# Designing a minibinder for a bacterial aspartyl-tRNA amidotransferase

The target is a bacterial aspartyl-tRNA amidotransferase, possibly a single domain of it.

Target sequence: MSLAENIEKDFKQAMRNKEDTKLSTLRMLKSALQNKSIELKRGTMEESDILAVIQKELKKRQDAILAFSSGGRQEMADKEKAEAAILAAYLPAGLGEAEIVKIVEEAIASQGNNFGLVMKEVMAQTRGRADGQLVQRLVKEKLGI

Starting binder: STLDDIAYLNKVYGEHMAELIRQFKSGEVNLEQYEGLAKMYFKDKKELFEELMEKLKEELRRQ

All structures and outcomes here come from computer prediction, not from laboratory measurement.

## Step 1

Q: The starting binder is the first baseline. On its second helix, Y41 packs against target R27 and hydrogen-bonds to S31, while L48 touches target K12 and M15. What does Y41→D/L48→M do?

A: It is expected to reduce affinity greatly and is dropped. No reliable binding arrangement emerges. Short aspartate probably cannot replace the ring's packing, though either substitution could contribute.

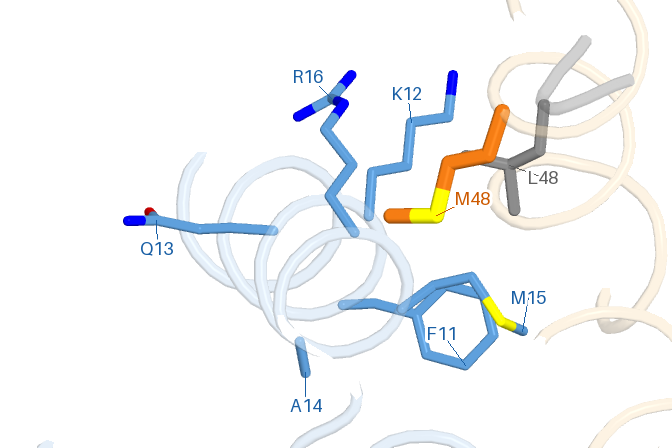
L48→M overlaid on the baseline near target K12 and M15, with the old side chain gray, the new orange and target residues blue. Throughout, dashed lines are the polar contacts of just the one model drawn; the text counts only contacts that most of the models share.

## Step 2

Q: Binder L37, on helix 2, rests against target S31 and Q34, a turn from Y41. How does L37→N/Y41→K fare?

A: The pair is computed to be unfavorable and is discarded. The binder sits differently, and neither new residue holds a lasting contact. Lost packing, or lysine's charge near target R27, may be responsible.

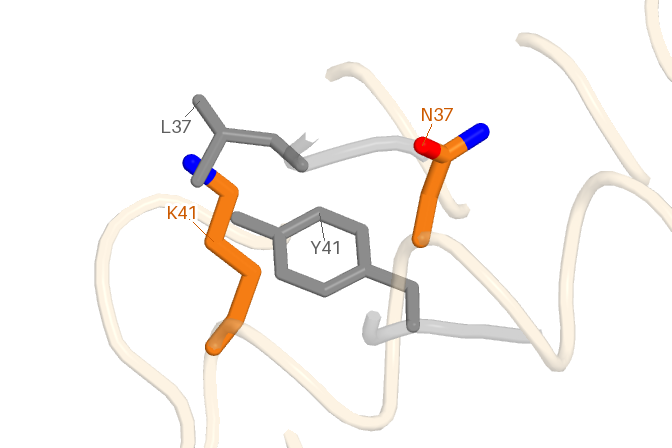
L37→N/Y41→K, with the old binder overlaid on the new pose and no target residue close enough to draw.

## Step 3

Q: On helix 2, E47 forms a salt bridge with target K12 but lies near the like-charged E8. Binder E51 pairs with target R16. What follows from E47→K/E51→K?

A: A large reduction in affinity is expected, so the baseline stays. The model cannot place the binder with confidence, plausibly because two attractions become repulsions.

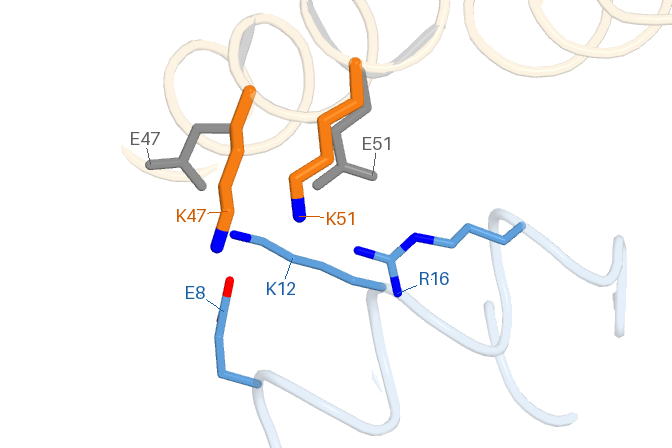
E47→K/E51→K overlaid on the baseline, with target E8, K12 and R16.

## Step 4

Q: On helix 1, L9 touches target M15 and H16 touches target R27. What about L9→I/H16→R?

A: This is computed to be strongly unfavorable and is set aside. The binding arrangement becomes uncertain. Arginine facing target R27 is a likely cause, but isoleucine's branched shape could also matter.

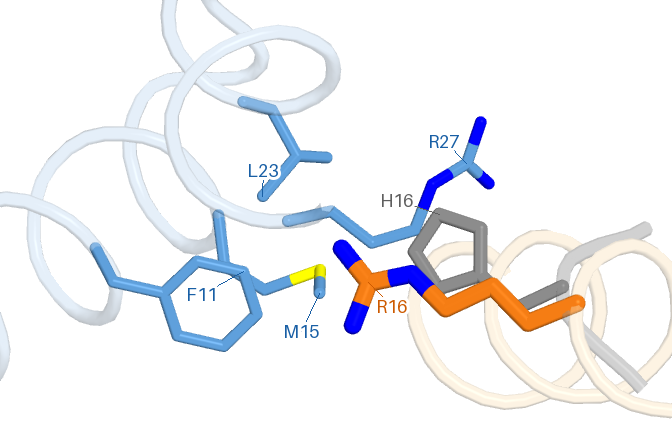
H16→R with target F11, M15, L23 and R27.

## Step 5

Q: Early in helix 1, D5 pairs with target K18. Binder Y8 packs against target M15, K18 and L23 and hydrogen-bonds to D20. How does D5→E/Y8→L compare?

A: It is expected to reduce affinity and is not kept. No dependable pose is found. Glutamate preserves the charge, so suspicion falls on leucine, which lacks tyrosine's broad ring and hydroxyl.

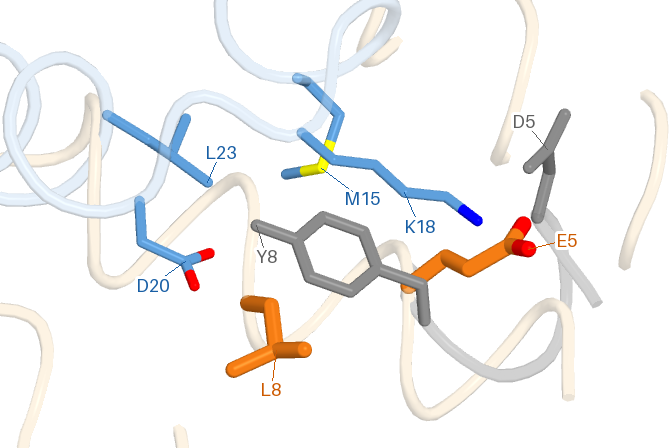
D5→E/Y8→L overlaid on the baseline, with target M15, K18, D20 and L23.

## Step 6

Q: On helix 2, E32 touches target I38, and Q33 touches target N35 and I38. What does E32→H/Q33→K do?

A: The result is computed to be unfavorable, and the baseline stands. The binder's placement is unreliable. The old contacts offer no clear explanation, though added positive charge may suit this lysine-rich surface poorly.

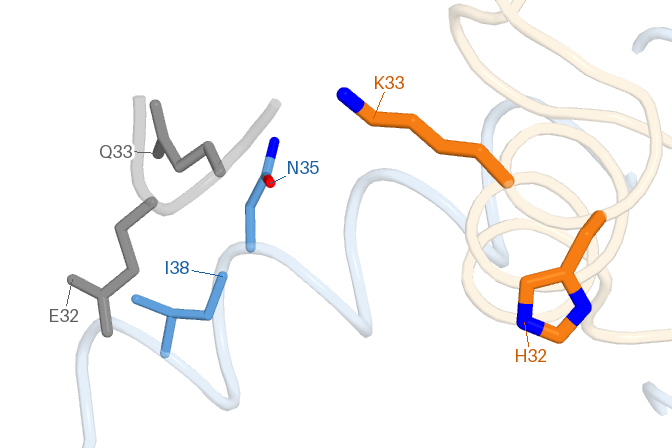
E32→H/Q33→K overlaid on the baseline, with target N35 and I38.

## Step 7

Q: Binder H16 touches only target R27, and L48 touches target K12 and M15. What comes of H16→F/L48→M?

A: The pair is expected to enhance affinity and becomes the baseline. F16 packs against target F11 and L23 as well as R27, while M48 keeps the M15 contact. A more hydrophobic ring probably fills this patch better, although the two substitutions are not tested separately.

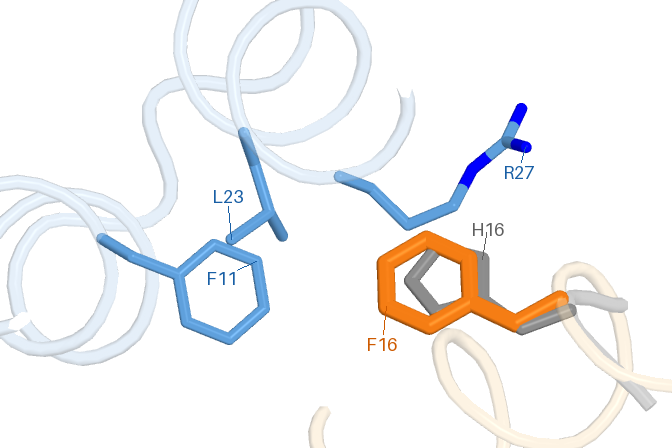
H16→F with target F11, L23 and R27.

## Step 8

Q: Binder L9 lies against target M15, and Y41 against target R27 and S31. How does L9→D/Y41→T fare?

A: It is computed to be highly unfavorable and is dropped. No convincing complex forms. Charge beside methionine and a much smaller side chain at 41 could both undermine packing.

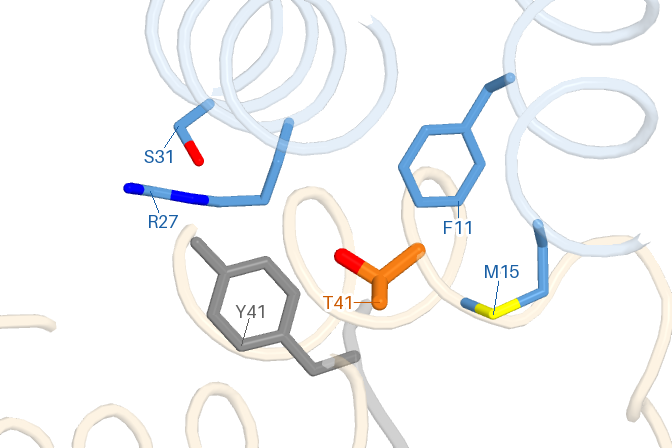
Y41→T overlaid on the baseline, with target F11, M15, R27 and S31.

## Step 9

Q: V12, on helix 1, packs against target M15 and L23. What does V12→K do alone?

A: It is expected to reduce affinity sharply and is discarded. The model finds no trustworthy pose. A long, positive side chain may fit badly on a patch flanked by target K18 and R27.

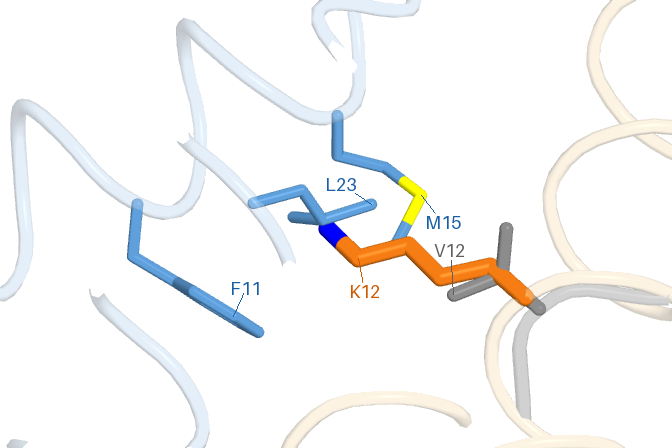
V12→K overlaid on the baseline, with target F11, M15 and L23.

## Step 10

Q: With the same valine against target M15 and L23, what does V12→E do?

A: It is computed to be roughly neutral, so valine stays. Binder E12 keeps both contacts despite approaching the like-charged target D20. The site evidently tolerates some polarity, suggesting that lysine's difficulty lies in its positive charge or length.

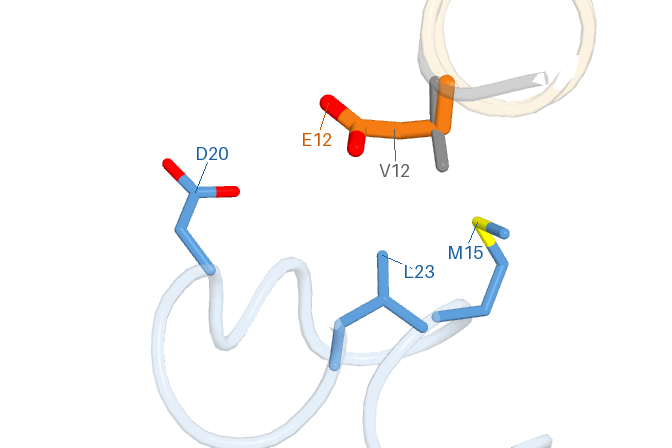
V12→E with target M15, D20 and L23.

## Step 11

Q: Binder E19, on helix 1, only grazes target R27. What is the effect of E19→R?

A: Affinity is expected to stay about the same, and the baseline is retained. The new arginine lies near target R27, but at this peripheral position it may have room to ease the repulsion.

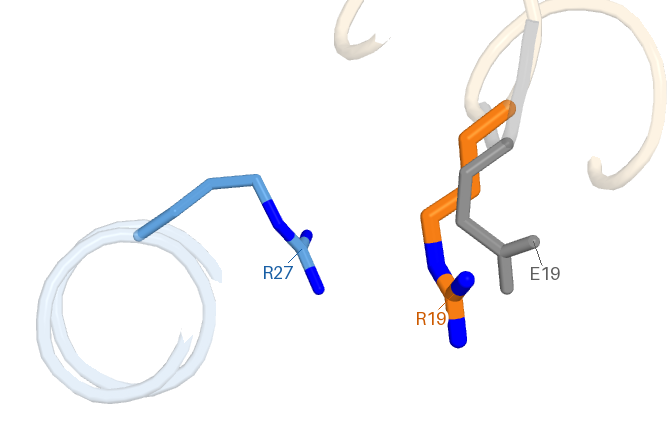
E19→R with target R27.

## Step 12

Q: Binder G14, on helix 1, has no consistent contact with the target. What does G14→K do?

A: It is computed to be favorable and joins the baseline. The lysine makes no lasting contact either, so the interface does not explain the gain. Replacing flexible glycine may stabilize the helix.

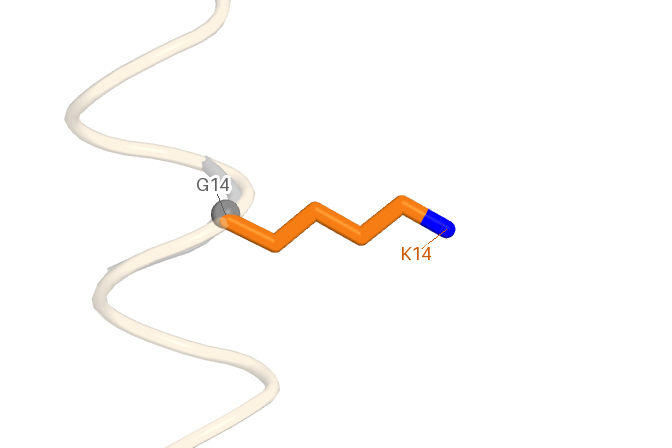
G14→K, with no target residue close enough to draw.

## Step 13

Q: Binder V12 touches target M15 and L23. On helix 2, D44 forms a salt bridge with target K30 and sits near E8. How does V12→N/D44→E compare?

A: It is expected to enhance affinity, and both substitutions are carried forward. Binder N12 keeps valine's contacts, while E44, still near target E8, pairs with both R27 and K30. Binder F16, M40 and M48 lose contact with target F11, K30 and K12, respectively. Glutamate's extra reach may outweigh those losses, though asparagine's share is unknown.

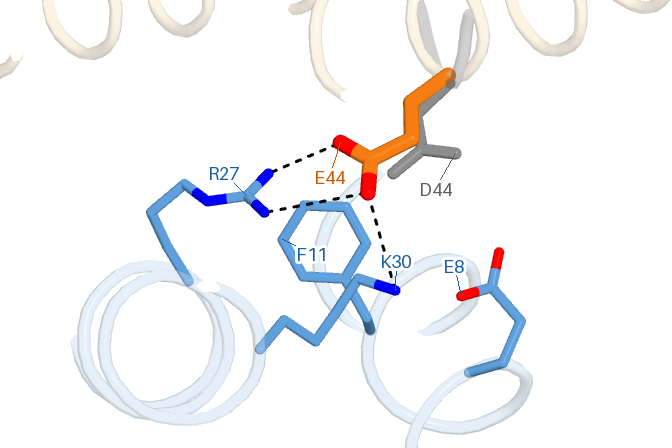
D44→E with target E8, F11, R27 and K30.

## Step 14

Q: Binder L9 touches target M15, and F16 now touches target L23 and R27. What follows from L9→E/F16→L?

A: The pair is computed to be very unfavorable and is not kept. Binder E9 still meets target M15, but L16 retains only R27. Binder Y8 loses target M15, and N12 loses both M15 and L23. Helix 1 seems to loosen, and new contacts from binder M40 to target K30 and binder E44 to target F11 apparently cannot compensate.

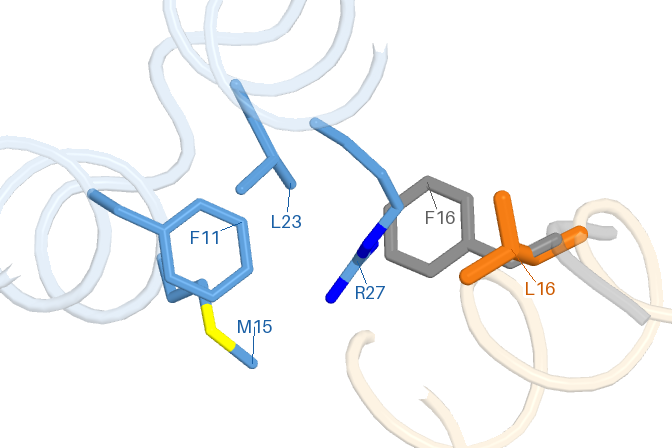
F16→L with target F11, M15, L23 and R27.

## Step 15

Q: Binder E47 lies between an attractive target K12 and a repulsive target E8. What does E47→K do alone?

A: A reduction in affinity is expected, so glutamate stays. The lysine faces target K12 and gains no salt bridge with E8. Although binder M48 picks up target F11, the charge reversal probably dominates, consistent with step 3.

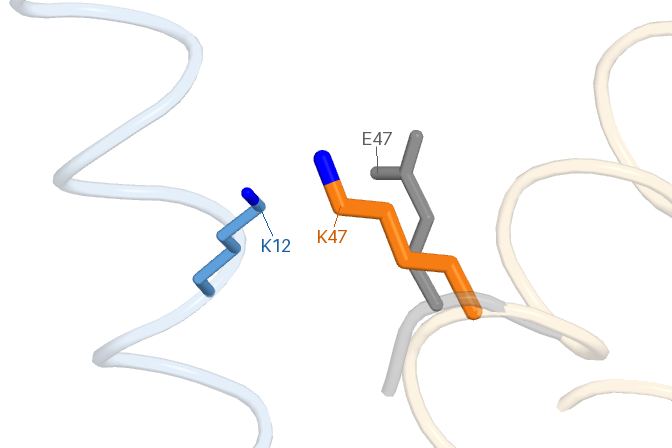
E47→K with target K12.

## Step 16

Q: Binder E32 touches target I38, and E44 bridges target R27 and K30. How does E32→L/E44→K fare?

A: It is expected to reduce affinity substantially and is dropped. The binder has no well-defined placement. Lysine between two positive residues is the likelier cause, but leucine's effect is not isolated.

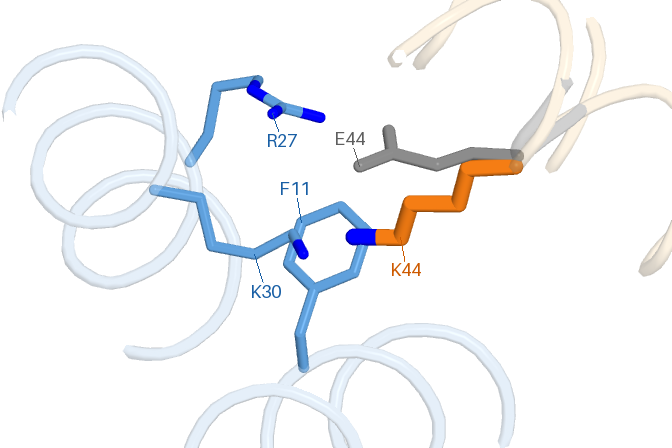
E44→K overlaid on the baseline, with target F11, R27 and K30.

## Step 17

Q: Binder L9 packs against target M15, while Y41 packs against target R27 and hydrogen-bonds to S31. What does L9→I/Y41→W do?

A: It is computed to be unfavorable, leaving the baseline unchanged. Binder I9 keeps target M15. W41 touches target F11, R27 and K30, binder F16 gains target F11 and M15, and binder M40 gains target K30. Binder E47 also moves clear of target E8. However, the hydrogen bond to S31 and binder E44's salt bridge with R27 disappear. These polar interactions may be worth more than the added packing, though isoleucine could contribute.

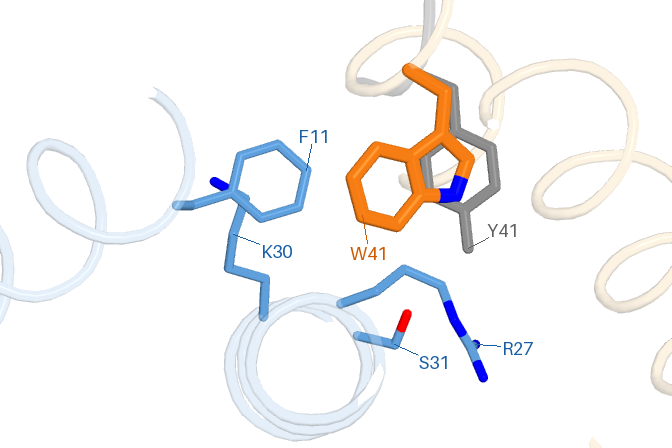
Y41→W with target F11, R27, K30 and S31.

## What the predictions favor

The best design comes from step 13 and carries V12→N/G14→K/H16→F/D44→E/L48→M. Its modelled interface is confident, and it is expected to enhance affinity greatly over the starting binder.

Final binder: STLDDIAYLNKNYKEFMAELIRQFKSGEVNLEQYEGLAKMYFKEKKEMFEELMEKLKEELRRQ

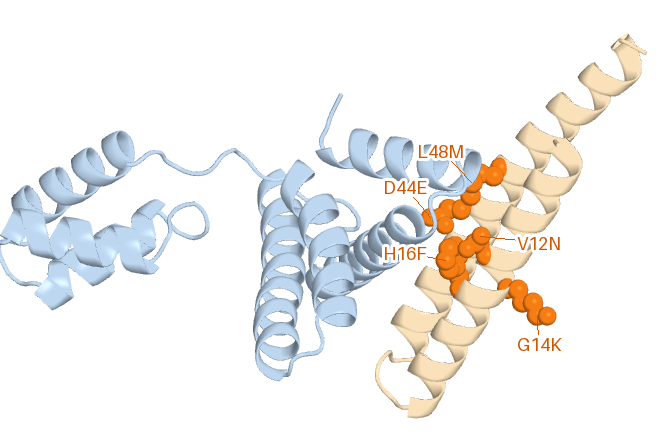
The final complex, with the target pale blue, the binder pale orange and side chains that differ from the start as orange spheres.

The predictions favor covering target M15 and L23 with binder Y8, L9 and F16, supported by Y13 and M48. Position 12 accepts valine, glutamate or asparagine. On helix 2, L37 packs against target S31 and Q34, and tyrosine at 41 combines packing on R27 with a hydrogen bond to S31. Every variant replacing that tyrosine fares worse, though each carries a second substitution.

Around this core, the predictions favor acidic binder residues facing the target's positive charges: D5 with K18, E44 with R27 and K30, and E47 with K12. Away from the interface, lysine is preferred to glycine at binder position 14.

The predictions argue against lysine at binder positions 12 and 47 and, from paired substitutions only, against positive charge at 16, 41 and 44, acids at 9, and smaller replacements for the rings at 8, 16 and 41.